# Redesigning a minibinder against Freyavirus DnaA

The target is the DnaA protein from Freyavirus.

Target sequence: MKIEPKKLNYTIHDLQALEIIKIVNNYFKVETRLNTRKRNIVYPRQIAMYFINQHVKEVNQATNASFFGKGHCSVVHSKKEITYILESKLAYNLSKKDEIEKLRVEVLKTNSLVSVNYKLFALKSELSSIIYEMDLEELKELKEKLLK

Starting binder: MDEQFKFELSVLESKINELEKAEDPEEKRRGARRAQFPGEKLGFKLLQTDDYEEEDAERLAKLLERLYKYIGLVEDGPFFTAIYNAFMDVFGN

Structure prediction before any mutation:
Amino acid sequence: MKIEPKKLNYTIHDLQALEIIKIVNNYFKVETRLNTRKRNIVYPRQIAMYFINQHVKEVNQATNASFFGKGHCSVVHSKKEITYILESKLAYNLSKKDEIEKLRVEVLKTNSLVSVNYKLFALKSELSSIIYEMDLEELKELKEKLLK
Amino acid sequence: MDEQFKFELSVLESKINELEKAEDPEEKRRGARRAQFPGEKLGFKLLQTDDYEEEDAERLAKLLERLYKYIGLVEDGPFFTAIYNAFMDVFGN
């Protein structure tokens, strides 16, 4: 099945959300964005929706759900289901808690790295714009200052 | 896309060609770094507009695929990787 892309404007937070989906997809070896009710897809999809909701707050619930072709109620439901597992004392949920928390570590690490690297990219973009506005003499002076 | 974008595609391609030819490990790393920002810039630009030619998007997709093989050489690769993954979702296949 083909994944329907988001067509409009991608923000840095949309990119973070898509990286979360990739992390979850890679761990479970599935495509969480498939339109299916099979439990081996639904459970990882709920985890991905949950992580986006918790750790990429700039992506609202409607946008989150739209990556999966769902309405915002799916995110609310996924949050409830995953939170129930995380708060459960039942033995069969202990391994699920462990894997969700292991995945959270990777999610948080990836979010942080993407954010830091975006700041570097943004600074390079700003400096590039400044350089393009310079004439030859200004560039010569800048080059001399940088090479000191 | 405008003429500036097409020019920047050609510049990116030249940087990737040099990167692929480099044999010295440090020269390879520097080549990857030099191509990183142009790749991020053009990739992110197309992700933020619906005003593009499919020919240009196809050309950029191939260039980003080539660069992606080397992005592990630079410490700041996670943002490029995020752009690459999103770009391939939208413009790949």

Every structure and effect described here comes from a computed prediction of the interface, not from measurement.

## Helix 2 and the loop before helix 4

The first variant, Phe37Gln, is predicted to be tolerated, performing much like its parent, the best design so far. In binder helix 2, Phe37 lies against target Phe121, Lys124 and Ser125. Glutamine still touches the first two and adds hydrogen bonds to Ser125 and the Phe121 backbone, while binder Phe44 loses contact with Phe121. The polar bonds may offset the lost packing. Swaps are carried forward only when they improve the design, so Phe37 stays.

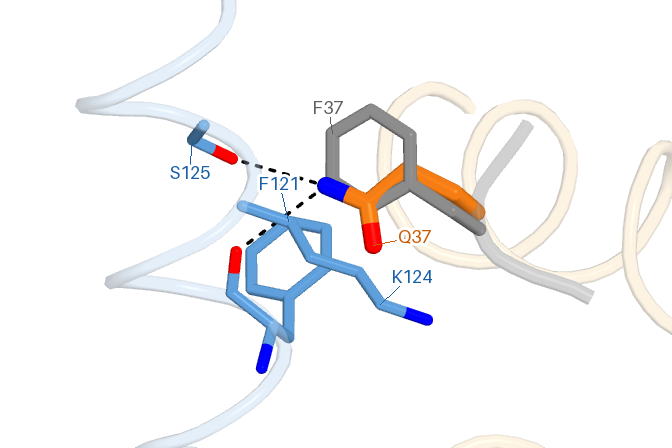
Phe37Gln, with the old side chain in gray, the new one in orange and target Phe121, Lys124 and Ser125 in blue. These views use one predicted model apiece and draw its polar contacts as dashes; some don't hold up in repeat predictions, and the text doesn't count them.

Glu75Arg makes no appreciable difference to the prediction. This loop glutamate only grazes target Asn117, and arginine finds no lasting partner, which probably explains why reversing the charge matters so little.

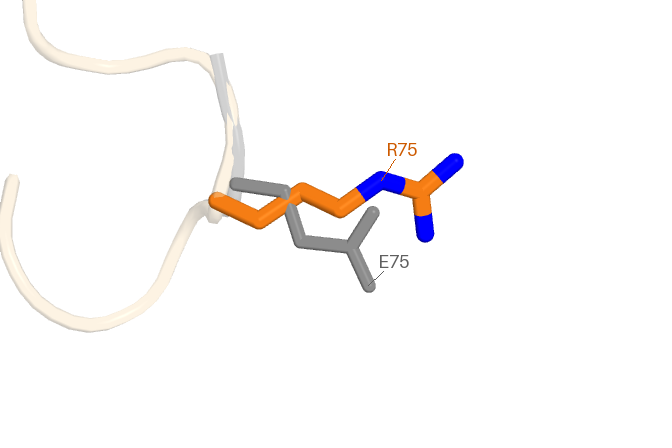
Glu75Arg, with no target residue near enough to draw.

## Binder position 47 and target Tyr10

Leu47Phe is predicted to be severely damaging. Leu47, in helix 2, rests against target Tyr10, and their backbones share a hydrogen bond. Phenylalanine still touches Tyr10, but the backbone bond moves to target Asn9. The larger ring may force a less favorable alignment with this target loop.

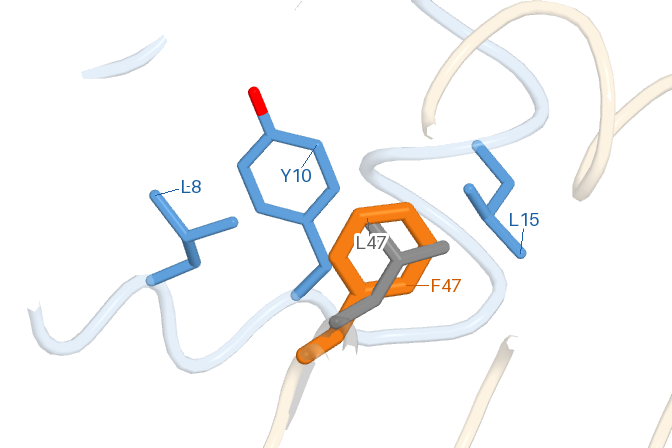
Leu47Phe beside target Leu8, Tyr10 and Leu15.

For Leu47Ile, the predicted effect is damaging, though less so. Isoleucine keeps both interactions with target Tyr10. Elsewhere, binder Phe44 and Ala86 gain contacts with target Tyr118 and Tyr10, respectively, and binder Val90 loses target Pro5. These contacts do not readily explain the decline, although isoleucine branches close to the backbone and generally suits a helix less well than leucine.

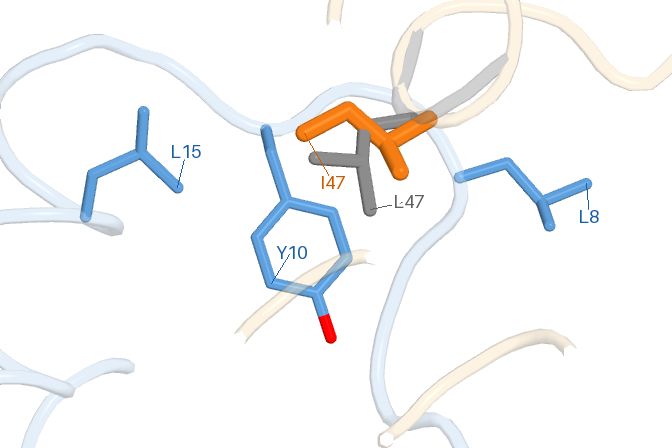
Leu47Ile beside target Leu8, Tyr10 and Leu15.

Leu47Lys comes out as heavily damaging in the prediction. The binder can no longer be placed reliably, so there are no new contacts to inspect. A charge is plausibly unwelcome where leucine meets target Tyr10, and the three swaps together suggest that both shape and hydrophobicity matter here.

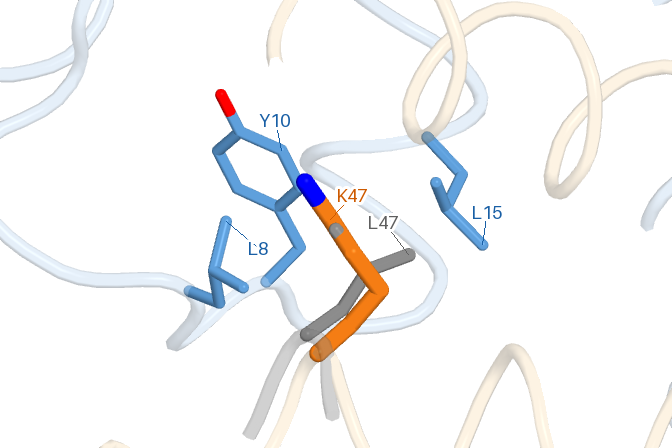
Leu47Lys beside target Leu8, Tyr10 and Leu15.

## Across helices 2 and 4

The combination Phe37Ala + Lys41Asn + Phe79Tyr is predicted to be very damaging. In the parent, all three residues meet target Phe121, Lys41 only lightly, and Phe79 in helix 4 also nestles against target Ile12, Asn117 and Tyr118. The variant yields no dependable arrangement of the complex. Removing one ring and adding a hydroxyl to another could disrupt this largely hydrophobic cluster, but no single swap can be blamed.

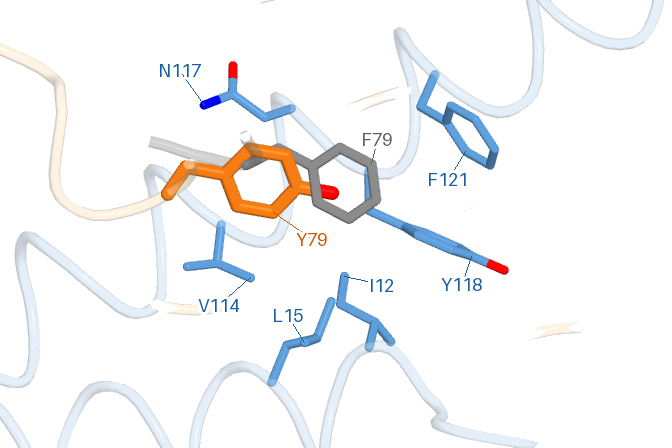
Phe79Tyr among target Ile12, Leu15, Val114, Asn117, Tyr118 and Phe121.

Severe damage is also predicted for Gln48Phe + Asp76Asn + Asp89Gln. In the parent, Gln48 hydrogen-bonds to the backbone of target Tyr10, Asp76 leans on target Leu120, and Asp89 forms a salt bridge with target Arg33. Phenylalanine's side chain cannot supply that hydrogen bond, nor glutamine that charge, but the variant's placement is too uncertain to show what changes.

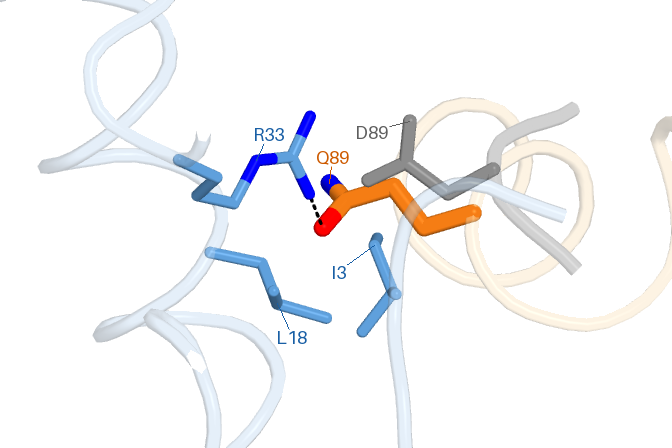
Asp89Gln near target Ile3, Leu18 and Arg33.

## Helix 4 and its surroundings

Pro78Ala is predicted to be advantageous and becomes the new parent. Near the start of helix 4, proline touches only target Leu113. Alanine keeps that contact, adds target Val114 and makes a backbone hydrogen bond to target Asn117. Removing the proline ring frees a backbone NH and may let the helix settle more closely. Farther away, binder Thr49 gains a backbone hydrogen bond to target Lys6, binder Asp50 meets target Leu8, and binder Val90 trades target Pro5 for Lys6.

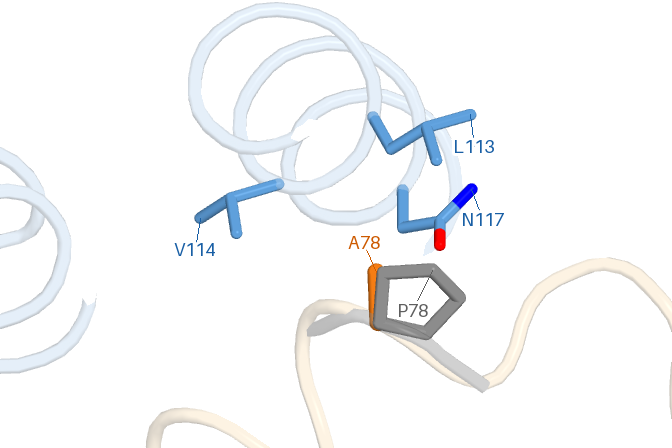
Pro78Ala beside target Leu113, Val114 and Asn117.

On this parent, Thr81Asn is predicted to be neutral. Either side chain merely brushes target Glu19 from helix 4, so exchanging these small polar residues seems to put little at stake.

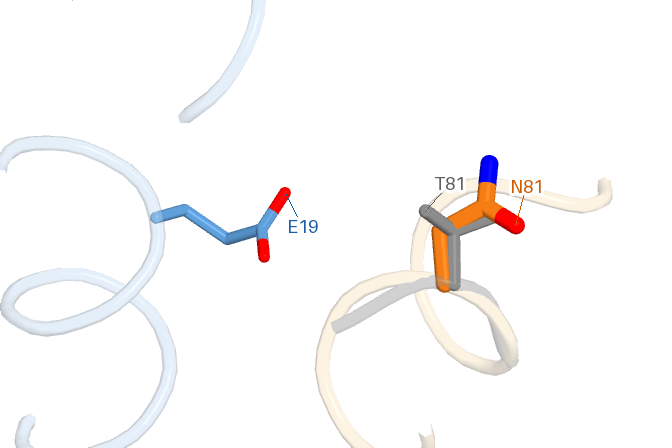
Thr81Asn near target Glu19.

Glu40Asp + Asn85Val + Ala86Met has a strongly damaging predicted effect. The shortened residue 40 still touches target Phe121. Valine at 85 keeps target Lys22 and adds Leu18, but gives up asparagine's hydrogen bond to target Glu19. Where Ala86 hardly reaches the target, methionine presses against its Tyr10, Asp14, Leu15 and Leu18, and binder Ala82 also gains Leu15.

Meanwhile, binder Gln48 and Thr49 lose their hydrogen bonds to target Tyr10 and Lys6, and binder Phe91 leaves Lys6. Added bulk may displace that target loop, although the swaps cannot be judged separately. New hydrophobic contacts do not guarantee a better design.

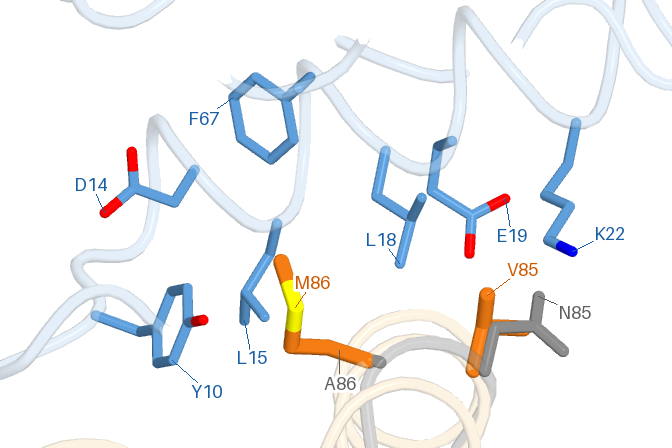
Ala86Met and Asn85Val with target Tyr10, Asp14, Leu15, Leu18, Glu19 and Lys22.

Leu73Met leaves the prediction essentially unchanged. This position lies in helix 3, where neither hydrophobic side chain makes consistent contact with the target.

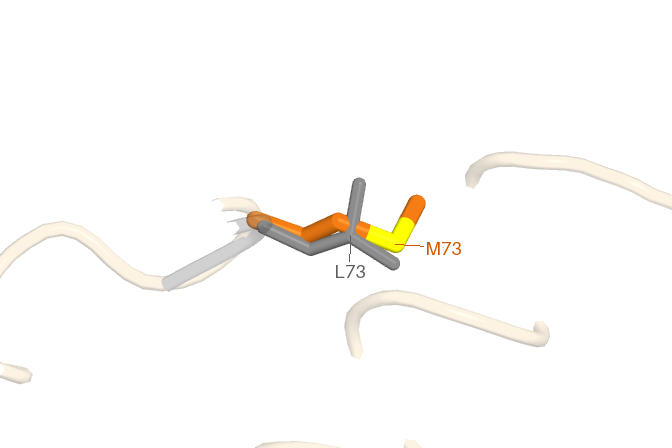
Leu73Met, with no target residue within drawing distance.

## The ends of helix 4 and the binder's tail

Taken alone, Asp89Gln is predicted to be tolerated. The parent's aspartate touches target Ile3 and forms the salt bridge with target Arg33. Glutamine replaces these with a hydrogen bond to the same arginine, while binder Thr49 loses its bond to target Lys6. The charge thus seems dispensable. This points toward the other swaps in the earlier combination containing Asp89Gln, though that variant has a different parent.

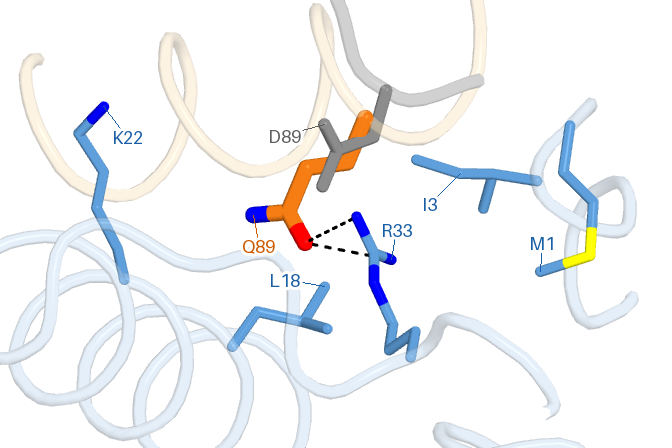
Asp89Gln with target Met1, Ile3, Leu18, Lys22 and Arg33.

The prediction for Phe79Leu is neutral too. Leucine retains target Asn117, Tyr118 and Phe121 and adds a backbone hydrogen bond to Asn117, but no longer reaches target Ile12. Binder Ala82 also loses target Val114. A smaller hydrophobic side chain appears sufficient here, even without a ring.

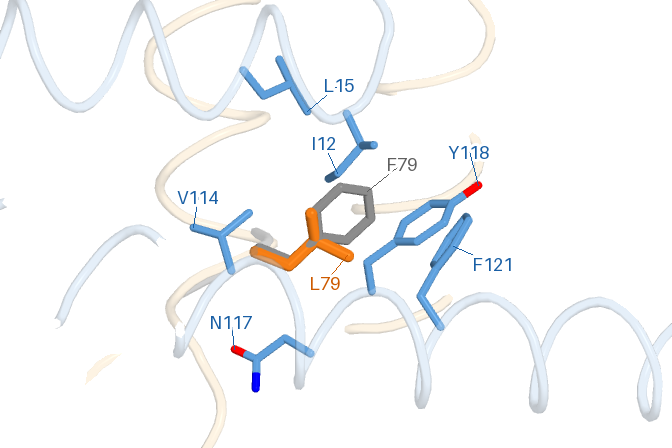
Phe79Leu among target Ile12, Leu15, Val114, Asn117, Tyr118 and Phe121.

Asp89Glu is predicted to be tolerated, without any gain. The longer acid preserves the salt bridge to target Arg33 and drops the contact with target Ile3, apparently at little cost.

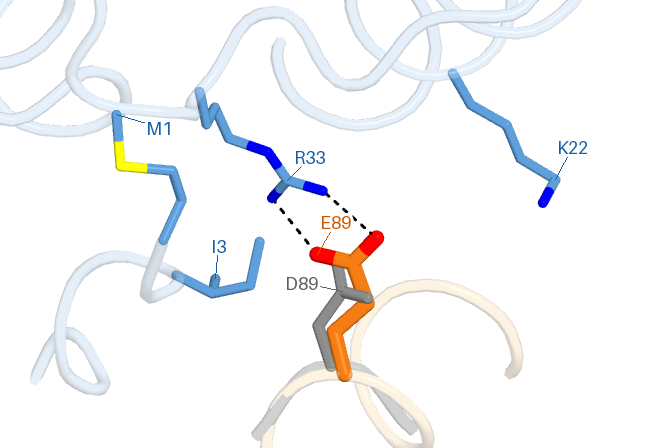
Asp89Glu near target Met1, Ile3, Lys22 and Arg33.

No real change is predicted for Asn93His. The binder's terminal asparagine only skims target Lys2, and histidine has no stable partner, so this position probably contributes little.

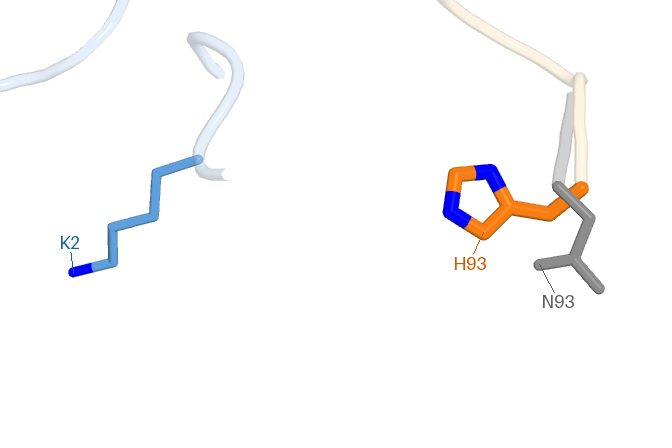
Asn93His near target Lys2.

Together, Tyr68Lys + Ile83Val + Asp89Tyr are predicted to be advantageous, and all three pass into the parent. Position 68 in helix 3 has no persistent target contact before or after, and position 83 only grazes target Leu15 either way. At 89, tyrosine gives up the salt bridge and target Ile3 to lie against target Pro5 and Arg33, while binder Thr49 and Phe91 lose target Lys6. An aromatic face suits both a proline ring and an arginine side chain, making Tyr89 a plausible contributor, but no variant isolates it.

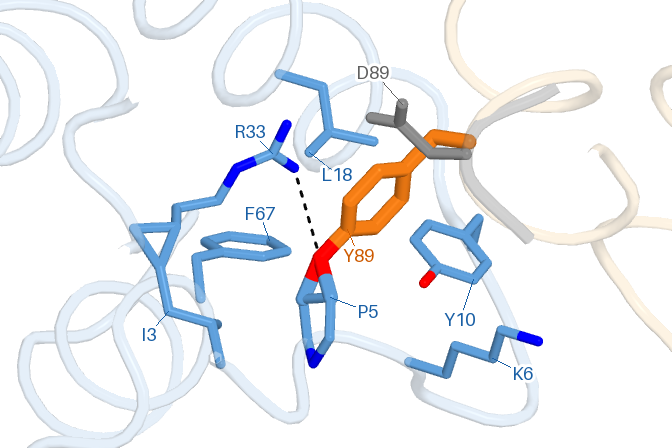
Asp89Tyr with target Ile3, Pro5, Lys6, Tyr10, Leu18, Arg33 and Phe67.

Ala78Pro + Val83Ile + Tyr89Asp is predicted to be highly damaging. Proline keeps target Leu113 but loses Val114 and the backbone bond to Asn117, while position 83 stays marginal. Aspartate forms salt bridges with target Lys22 and Arg33 in place of tyrosine's packing, yet these do not rescue the variant. Only Tyr68Lys still distinguishes it from the starting binder, so that swap alone is unlikely to explain the gains.

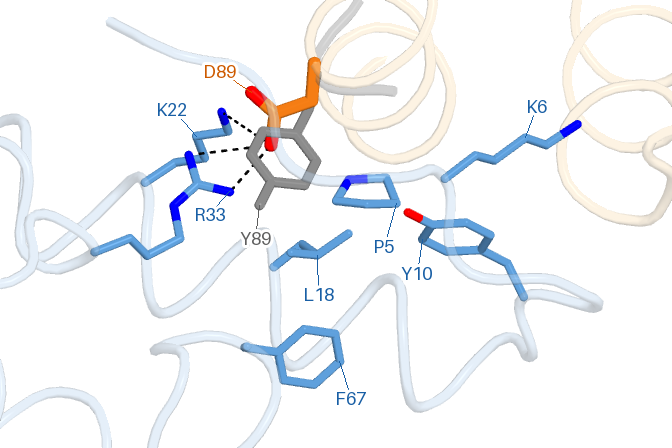
Tyr89Asp with target Pro5, Lys6, Tyr10, Leu18, Lys22, Arg33 and Phe67.

## Binder position 40 and target Phe121

With Glu40Leu, the predicted effect is severely damaging. The parent's glutamate rests against target Phe121, whereas leucine holds no lasting contact and the binder shifts on the target. Binder Lys41 loses Phe121, and binder Leu47 no longer lies against target Tyr10. The shift also separates the like charges of binder Arg33 and target Lys124, evidently too little to compensate. Leucine might seem a natural partner for an aromatic ring, but glutamate's charge or reach may help set the binder's orientation.

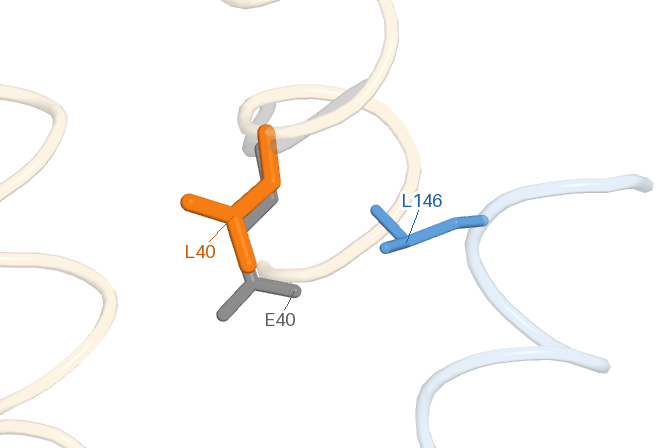
Glu40Leu, with the old binder laid onto the new pose and target Leu146 drawn.

## The whole interface

The best design carries Tyr68Lys + Pro78Ala + Ile83Val + Asp89Tyr. It is predicted to be far better than the starting binder, and its interface is modelled with confidence.

Final binder: MDEQFKFELSVLESKINELEKAEDPEEKRRGARRAQFPGEKLGFKLLQTDDYEEEDAERLAKLLERLKKYIGLVEDGAFFTAVYNAFMYVFGN

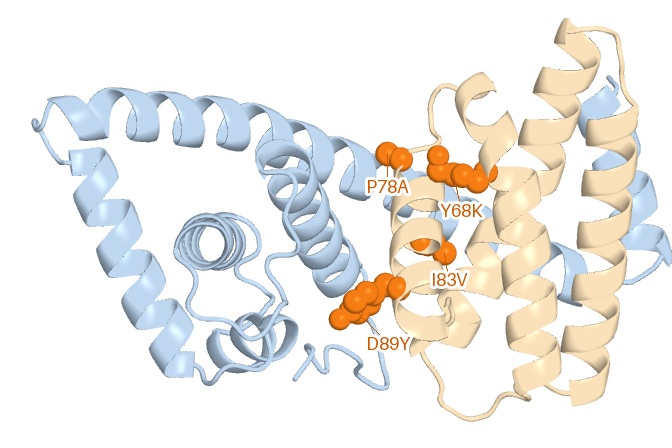
The final complex, with the target in pale blue, the binder in pale orange and the side chains that differ from the start as orange spheres.

The predictions favor a binder that holds two regions of the target with helices 2 and 4. Around target Phe121, binder Phe37, Glu40, Lys41, Phe44 and Phe79 supply the packing. Position 37 also accepts glutamine and position 79 accepts leucine, whereas position 40 does much better with glutamate than with leucine. Nearby, alanine is favored over proline at 78, where the backbone can bond to target Asn117.

At the target loop around Tyr10, the predictions favor leucine at binder position 47 over phenylalanine, isoleucine or lysine. The best design also keeps hydrogen bonds from binder Gln48, Asn85 and Val90 to target Tyr10, Glu19 and Lys6, respectively. Binder position 89 needs no negative charge, and tyrosine against target Pro5 and Arg33 belongs to the favored combination.

Swaps at peripheral binder positions 73, 75, 81 and 93 bring no predicted benefit. The changes to avoid are those that reshape position 47, put leucine at 40 or, judging only from combined swaps, disturb several contacts with target Phe121 at once or trade interface hydrogen bonds for hydrophobic bulk.